# Antibody mutants against a bacterial enamine/imine deaminase

The target is a bacterial enamine/imine deaminase: MSKKQAFGASHVPLSPAVRAGDTVYISGQVPMGADGKIVDGGIEVQTAQVLENIKAALALAGASMEDVVKTTIWLEDARDFGRMNAIYATYFPKDPPARTTVESRLMIDIKIEIEAIAYAPQK

The starting antibody Fv, numbered sequentially along each chain, is: VH: QVQLVQSGAEVKKPGASVKVSCKAFGYTLTNFFIHWVRQAPGQGLEWVGWIFFSLGIARYAQKFQGRVTMTRDTSISTAYMELSRLRSDDTAVYYCARPRSTEDFGILAYWGQGTMVTVSS VL: DIQMTQSPSSVSASVGDRVTIACQASQSVYDDLNWYQQRPGKAPQLLIYKATSLQSGVPSRFSGSGSGTDFTLTINSLQPEDFATYYCQQDYYGELTFGGGTKLEIK

Computed backbone of the complex, before any changes:
């Protein structure tokens, strides 16, 4: 069996990115800025930060946003759907990945969390 | 308090480009979406696009796609809109506008004074 | 693209009148509907946000109602300074769409 490779570090029991063969799994990203704090702003601000964090996690495993084939989005408030999509579309302007979006309580006081799966063959 | 000051009026010939600036005084534009809205003489308001000041990502109305570029300089709290290949129907007042708070996207509480751009032969 | 239709395009009224202006979205914008006043030669000014919320400094004679696709701006007891053009605007879909405007003129 191919062994998995973990990338990045976390204070909780998760890896930001895990590669298993050609597939990269990105842990759910929260809108944490470079200072380690949740960014100040509404759904559009938080969506942008989460997607930047996904981009950074993909890069650890040698993948990019165009390699993403699936996203799952958790919204605290379903009424944010259109406003989230506005920002999300700027990160996936061509051939967007398959997607699931649901309303849910999140584990911390945030408006959005996104996880991603990428298909990124090495060669 | 919250002030957005735009660059002065411009007169341009068809085919030229124009770059309008929008400077925040007394605060930073961090985590704000800056919108550009134009108004041709005697006409309504038309959205041109937005730039997210922190990250520099932008989205443009389809009508302007390929002719408009929005940028910013975070060190001087200034946003820019550049419109290229000007034609006479680009004659308008161009406004920059900022949302009420960082929680908002397009509730445009603060507007620049407007920049008249005239495109004539 | 979402369409925002305002009616009427113009209205004549007298000081003291009650005026209503309608705005219709081609698809639901929930409560993400804002109203602006524009006096000639001036930048627009925010009146109402989130369909019903009065912006700071706006007189209480202005009110907004509606949700989804159908919205109304109401001005009670018109004052001379209220003769201006009014715009609705949605901000739900990641781009802004303005209505065509309603010019309120003195009778």
């Amino acid at each position: 069996m191919s062994k998995k490779q973990a990338f990045g570090a976390s204070h909780v029991p998760l890896s930001p990115a895990v590669r298993a063969g050609d597939t990269v799994y990105i842990s759910g990203q929260v809108p944490m800025g470079a200072d380690g704090k949740i960014v100040d702003g509404g759904i559009e601000v938080q969506t942008a930060q989460v997607l930047e964090n996904i981009k950074a996690a993909l890069a650890l495993a040698g993948a990019s946003m165009e390699d993403v084939v699936k996203t799952t989005i958790w919204l605290e408030d379903a009424r944010d759907f259109g406003r989230m999509n506005a920002i999300y579309a700027t990160y996936f302007p061509k051939d967007p990945p398959a997607r699931t979006t649901v309303e849910s309580r999140l584990m911390i006081d945030i408006k959005i969390e996104i996880e991603a799966i990428a298909y990124a063959p090495q060669k | 308090q919250v002030q957005l000051v735009q660059s002065g009026a411009e007169v341009k010939k068809p085919g030229a480009s124009v770059k309008v600036s929008c400077k925040a005084f007394g605060y930073t534009l961090t985590n704000f979406f800056i919108h550009w809205v134009r108004q041709a003489p005697g006409q309504g308001l038309e959205w041109v696009g937005w730039i997210f000041f922190s990250l520099g990502i932008a989205r443009y109305a389809q009508k302007f796609q390929g002719r408009v570029t929005m940028t910013r300089d975070t060190s001087i709290s200034t946003a820019y809109m550049e419109l290229s290949r000007l034609r006479s129907d680009d004659t308008a007042v161009y406004y920059c506008a900022r949302p009420r708070s960082t929680e908002d996207f397009g509730i445009l509480a603060y507007w620049g004074q407007g920049t008249m751009v005239t495109v004539s032969s | 693209d979402i369409q925002m239709t305002q009616s009427p395009s113009s209205v004549s009224a007298s000081v003291g009148d009650r005026v209503t202006i309608a705005c219709q979205a081609s698809q639901s914008v929930y409560d993400d509907l804002n109203w602006y006043q524009q006096r000639p030669g001036k930048a627009p000014q925010l009146l109402i946000y989130k369909a019903t919320s009065l912006q700071s400094g706006v007189p209480s004679r202005f009110s907004g109602s509606g949700s989804g696709t159908d919205f109304t701006l109401t001005i009670n007891s018109l004052q001379p300074e209220d003769f201006a053009t009014y715009y609705c605007q949605q901000d739900y879909y990641g781009e802004l769409t303005f209505g065509g405007g309603t010019k309120l003129e003195i009778k």

All structures and changes in binding described here are computed, and none has been measured.

## Heavy-chain aromatics and the CDR-L3 loop

Consider heavy-chain phenylalanine 33 to histidine. Relative to the starting design, which is the running best, predicted affinity is sharply lowered. Phe33, in CDR-H1, lies against Glu44 and Ile87 on the target's helices, and with histidine the complex cannot be modelled reliably. Histidine keeps a ring but is smaller and more polar, so this spot probably needs a broad hydrophobic face.

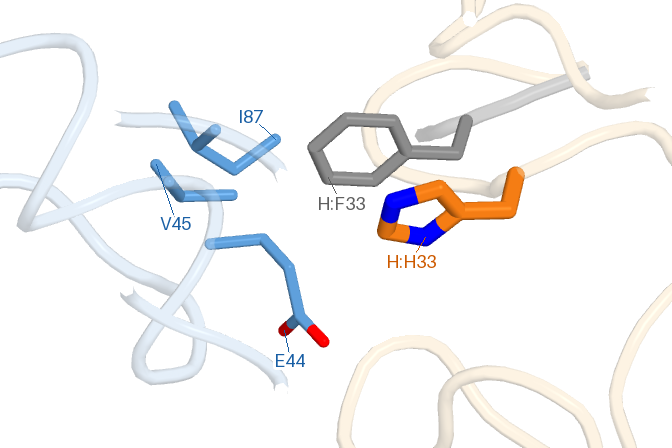
Heavy-chain phenylalanine 33 (gray) to histidine (orange), with target Glu44, Val45 and Ile87 in blue. Dashes in these pictures mark polar contacts in a single prediction; a bond that most other predictions lack is treated as absent in the text.

The binder with light-chain glycine 94 to arginine is predicted to underperform the running best by a wide margin. Gly94, in CDR-L3, only grazes target Ala86, and the mutant finds no convincing placement on the target. A faint contact need not mean spare room: a large side chain may collide with the helix, or the loop may need a backbone shape that glycine adopts most easily.

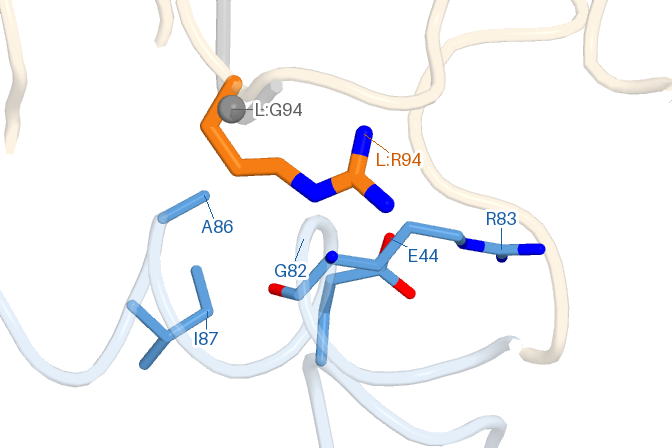
Light-chain glycine 94 to arginine, laid onto the earlier design's pose, near target Gly82, Arg83, Ala86 and Ile87.

Heavy-chain phenylalanine 52 to arginine with light-chain tyrosine 93 to phenylalanine is worth a look, because the pair severely impairs modelled binding. Phe52, in CDR-H2, covers target Val45 and Ala48, while Tyr93 just brushes target Ala86. The mutant's structure is too uncertain to read. I suspect the cost of putting a charge on a small hydrophobic patch, though this mutant does not separate the mutations.

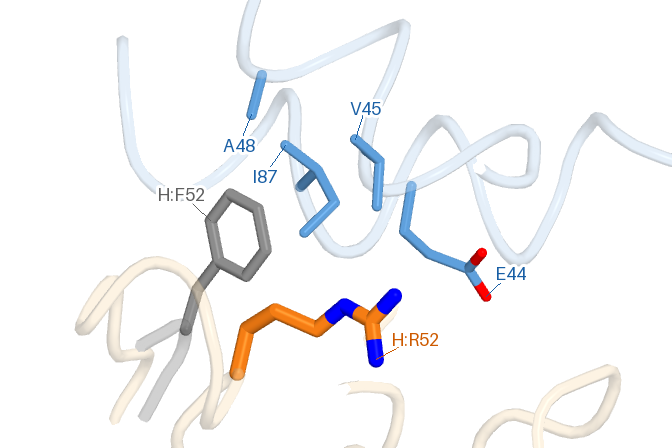
Heavy-chain phenylalanine 52 to arginine, with target Glu44, Val45, Ala48 and Ile87.

The mutant with light-chain tyrosine 92 to phenylalanine and glycine 94 to tryptophan, assessed against the target, shows a large loss in predicted affinity. Tyr92 rests on target Gly82 and hydrogen-bonds to its backbone, and with both mutations no dependable binding geometry emerges. Trouble from tryptophan would fit the arginine result at position 94, but the missing hydroxyl may share the blame.

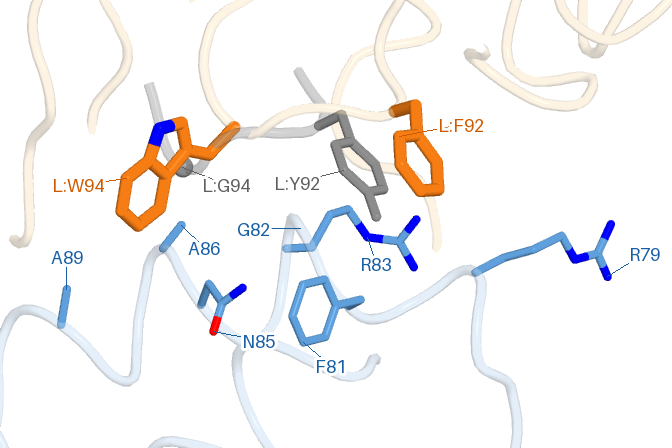
Light-chain tyrosine 92 to phenylalanine and glycine 94 to tryptophan, with target residues including Gly82, Arg83 and Ala86.

## CDR-H3 and the light-chain contact at target Gly82

Consider heavy-chain threonine 102 to lysine together with light-chain tyrosine 93 to phenylalanine. Computed affinity is neither appreciably raised nor lowered, and the pair is not kept. Thr102, in CDR-H3, makes a main-chain hydrogen bond with the backbone of Gly42 in a target loop. Lysine preserves it and adds a salt bridge to target Asp40, while Phe93 skims target Ala86 as the tyrosine does. The new bridge may do little more than repay the cost of taking water away from its charges.

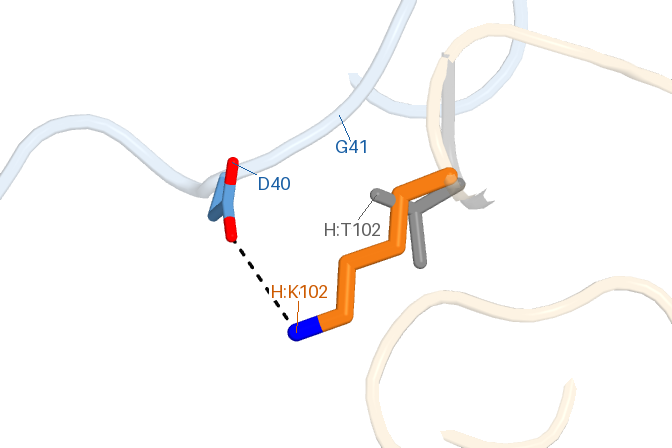
Heavy-chain threonine 102 to lysine, beside target Asp40 and Gly41.

The binder with light-chain tyrosine 92 to phenylalanine alone is expected to underperform the running best. Without the hydroxyl, the hydrogen bond to target Gly82 goes, the ring meets target Phe81 instead, and the antibody shifts. Heavy-chain Phe33 and Trp50 pick up target Ala86, and heavy-chain Phe52 trades target Ala48 for Glu44. Heavy-chain Asn31 loses its hold on target Val45 and the Asp40 backbone. The hydroxyl thus seems to help set how the whole Fv sits.

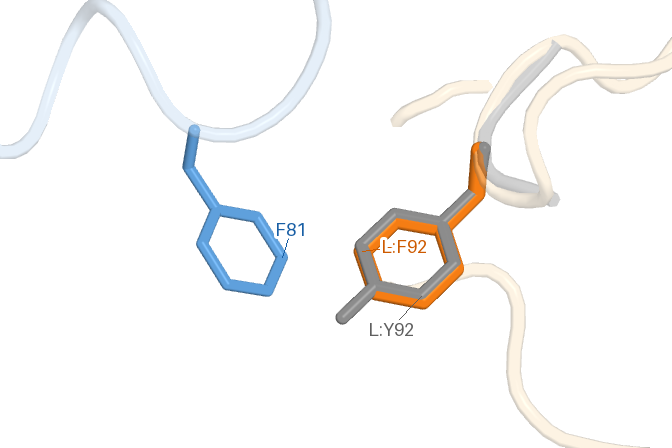
Light-chain tyrosine 92 to phenylalanine beside target Phe81, with the old binder laid onto the new pose.

Heavy-chain glutamate 103 to threonine deserves attention, because it impairs predicted binding. Glu103 has mixed surroundings, forming a salt bridge with target Lys111 while sitting near the like charge of target Asp40. Threonine gives up both the attraction and the repulsion and settles against target Gly41, and heavy-chain Asn31 slips off target Val45. Perhaps this short, branched side chain offers too little in exchange for the long polar one.

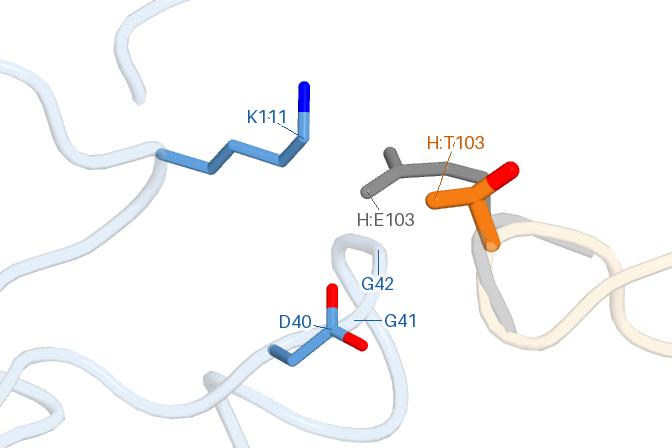
Heavy-chain glutamate 103 to threonine, with target Asp40, Gly41, Gly42 and Lys111.

## CDR-H2 beside target Tyr91

Set against the target, the mutant with heavy-chain isoleucine 57 to leucine gives a gain in predicted affinity and becomes the running best. Ile57 contacts target Tyr91, whereas leucine reaches Thr90 as well, and heavy-chain Phe33 now also meets target Val45. The side chains are isomers, so the likely explanation is shape: moving the branch one carbon outward appears to fit the helix more closely.

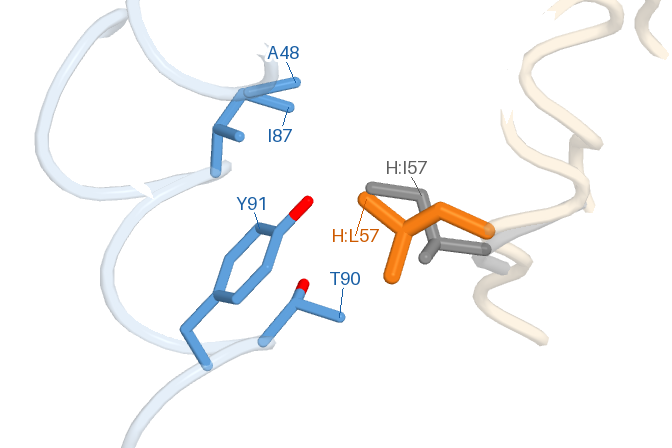
Heavy-chain isoleucine 57 to leucine, with target Ala48, Ile87, Thr90 and Tyr91.

## Around target Asp40 and Arg83

Take heavy-chain threonine 102 to phenylalanine with light-chain aspartate 32 to alanine. Relative to the running best, modelled affinity is about level, and neither mutation is carried forward. Phe102 keeps the backbone bond to target Gly42 and lays its ring over Asp40 and Gly41. In CDR-L1, Ala32 retains only a glancing contact with target Arg83, where aspartate forms a salt bridge. Light-chain Tyr92 gains a hydrogen bond to the backbone of target Arg79. Gains and losses may cancel, or each may be small.

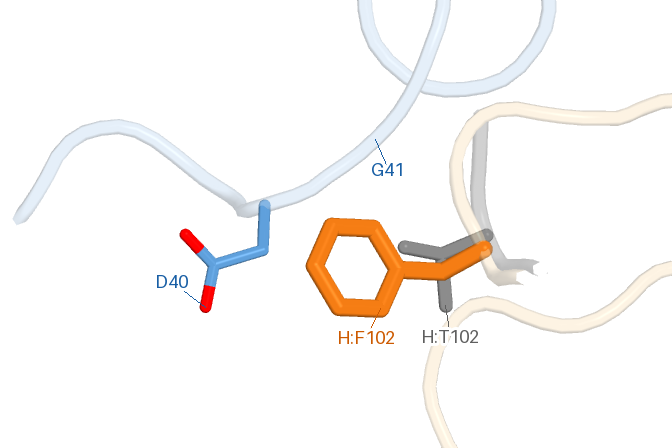
Heavy-chain threonine 102 to phenylalanine, beside target Asp40 and Gly41.

The binder with heavy-chain glutamate 103 to glutamine and light-chain aspartate 91 to glycine is predicted to outbind the running best, and both mutations join heavy-chain Leu57. Gln103 lies against target Gly41, with neither the Lys111 salt bridge nor the repulsion from Asp40. Gly91 makes no lasting contact, giving up the aspartate's salt bridge and backbone hydrogen bond to target Arg83.

These contacts are mostly losses and do not readily explain the gain. Glutamine may relieve the repulsion while keeping a reach that threonine lacks, or glycine may let CDR-L3 relax. Neither mutation can be credited separately.

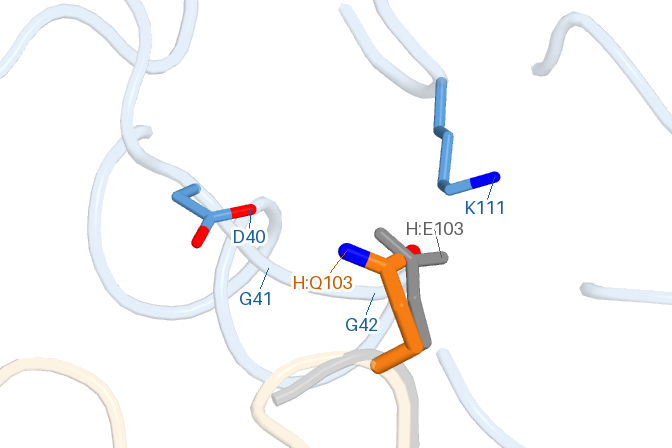
Heavy-chain glutamate 103 to glutamine, with target Asp40, Gly41, Gly42 and Lys111.

## CDR-H2 over target Val45 and Ala48

Heavy-chain phenylalanine 52 to leucine with leucine 55 to asparagine is worth examining, because it hardly moves computed binding, and the running best stands. Leu52 only skims target Val45 and Ala48, which the ring covers. Asn55 exchanges leucine's packing along target Ala48, Gln49 and Glu52 for a hydrogen bond to target Tyr91. Elsewhere, heavy-chain Asn31 comes against target Asp40, and light-chain Tyr92 bonds to the backbone of target Gly82. A flat result from paired mutations can conceal opposing effects.

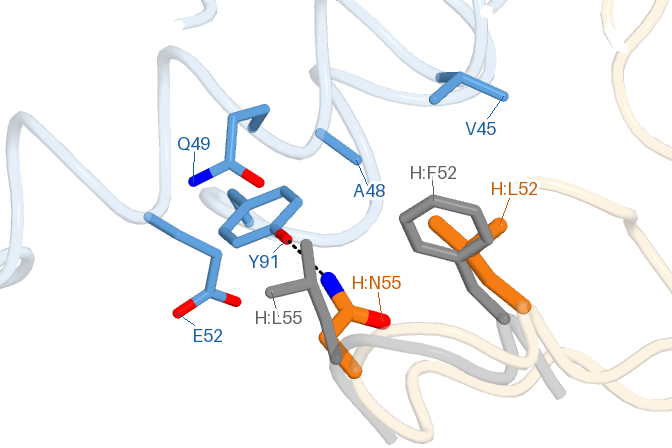
Heavy-chain phenylalanine 52 to leucine and leucine 55 to asparagine, with target Val45, Ala48, Gln49, Glu52 and Tyr91.

The mutant with heavy-chain leucine 55 to methionine, evaluated against the target, shows a loss in predicted affinity. Methionine touches target Ala48, Gln49 and Glu52 just as leucine does, so the contacts do not account for the difference. Its more flexible side chain may simply cost more to hold still.

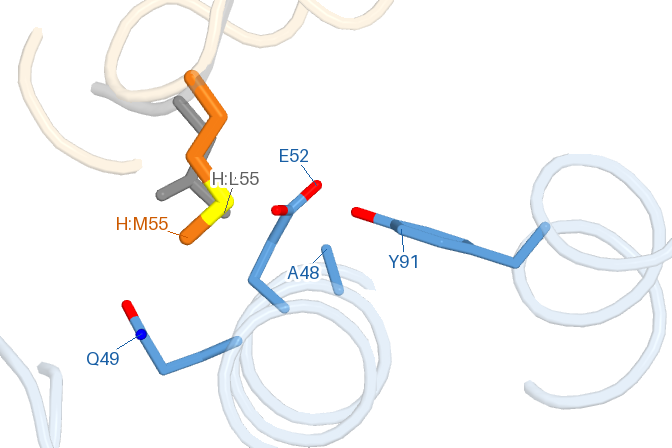
Heavy-chain leucine 55 to methionine, with target Ala48, Gln49, Glu52 and Tyr91.

Consider heavy-chain phenylalanine 52 to leucine by itself. Predicted affinity is raised, and this mutant becomes the running best. Leucine again makes lighter contact with target Val45 and Ala48 than the ring does, and heavy-chain Asn31 again meets target Asp40. A smaller hydrophobic residue may let the neighbouring loop seat better. Since the benefit disappears when asparagine occupies heavy-chain position 55, its hydrogen bond is probably a poor trade for leucine's packing.

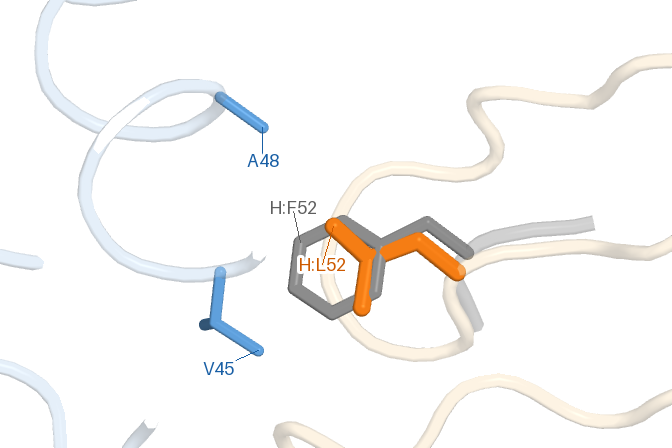
Heavy-chain phenylalanine 52 to leucine, beside target Val45 and Ala48.

## Facing target Ala86 and Ile87

The binder with light-chain tyrosine 93 to alanine falls short of the running best in modelled binding. Both residues make only marginal contact with target Ala86, and the differences appear elsewhere. Light-chain Asp32 loses its salt bridge to target Arg83, and heavy-chain Leu57 leaves target Thr90. New contacts, from heavy-chain Arg59 to Thr90 and from the heavy-chain Gln103 backbone to Arg83, apparently do not compensate. The ring may brace the binding loops, which would fit phenylalanine being tolerated here alongside heavy-chain Lys102.

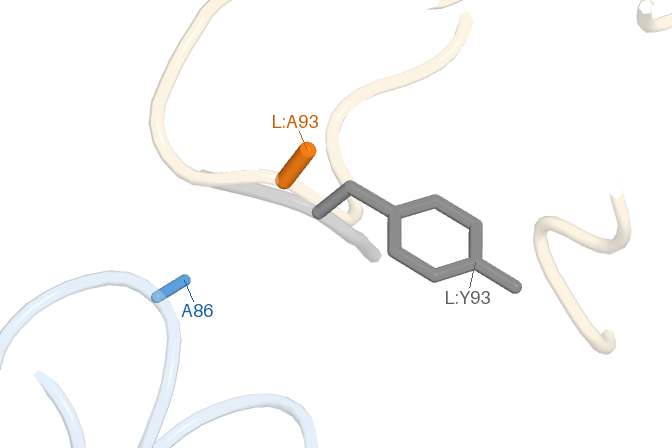
Light-chain tyrosine 93 to alanine, beside target Ala86.

Heavy-chain phenylalanine 33 to arginine merits a look, because it greatly impairs predicted binding. In the running best, the ring spans target Glu44, Val45 and Ile87, and with arginine no trustworthy arrangement of the complex remains. Glu44 might seem to invite a positive charge, but the arginine and histidine results both suggest that nonpolar packing matters more here.

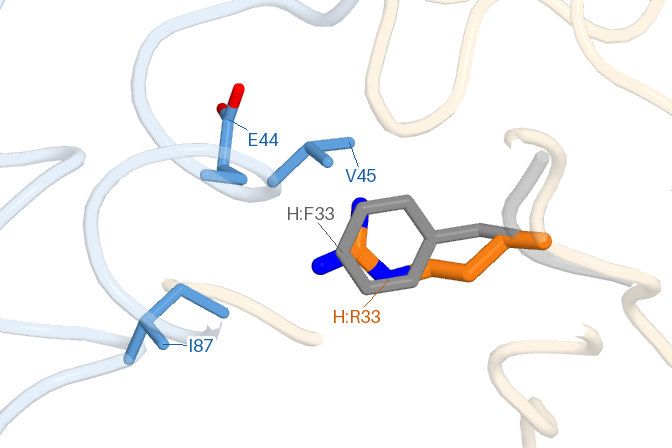
Heavy-chain phenylalanine 33 to arginine, laid onto the earlier design's pose, with target Glu44, Val45 and Ile87.

## The whole interface

The best design overall carries heavy-chain Leu52, Leu57 and Gln103 with light-chain Gly91, and is predicted to bind far better than the start. Its sequence is: VH: QVQLVQSGAEVKKPGASVKVSCKAFGYTLTNFFIHWVRQAPGQGLEWVGWILFSLGLARYAQKFQGRVTMTRDTSISTAYMELSRLRSDDTAVYYCARPRSTQDFGILAYWGQGTMVTVSS VL: DIQMTQSPSSVSASVGDRVTIACQASQSVYDDLNWYQQRPGKAPQLLIYKATSLQSGVPSRFSGSGSGTDFTLTINSLQPEDFATYYCQQGYYGELTFGGGTKLEIK

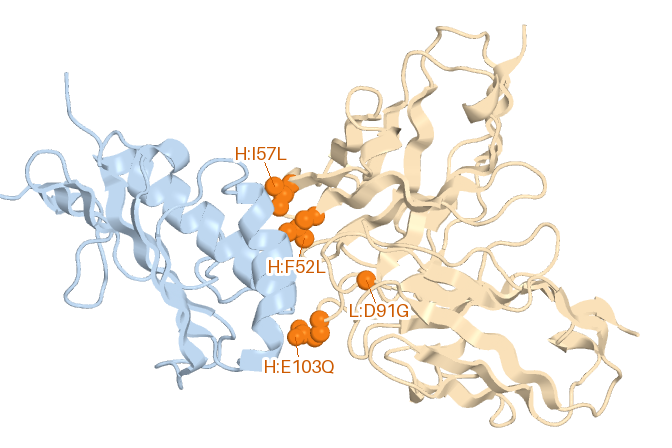
The final complex, with the target pale blue, the binder pale orange and side chains that differ from the start as orange spheres.

The predictions favor a hydrophobic heavy-chain surface against the target's helices. In the confidently modelled final complex, heavy-chain Phe33 covers target Glu44, Val45 and Ile87, and leucine is preferred at heavy-chain positions 52, 55 and 57. Heavy-chain Trp50, Phe105 and Arg59 contact target Ile87, Glu44 and the Ala86 backbone, respectively, although no mutant tests them.

At the target loop, heavy-chain position 102 bonds to the Gly42 backbone with every side chain tried. Neutral heavy-chain Gln103, which hydrogen-bonds to target Asp40 in the final model, is favored in combination with light-chain Gly91. Around target Gly82 and Arg83, the favored light chain keeps Tyr92 with its hydroxyl, an aromatic ring at 93 and glycine at 94, while its Asp32 supplies a salt bridge of uncertain value.

The predictions argue against polar or charged replacements for heavy-chain Phe33, bulk at light-chain position 94, and probably a charge at heavy-chain position 52. They favor well-fitted nonpolar side chains over added polar contacts, and call for care with loop residues that hardly reach the target.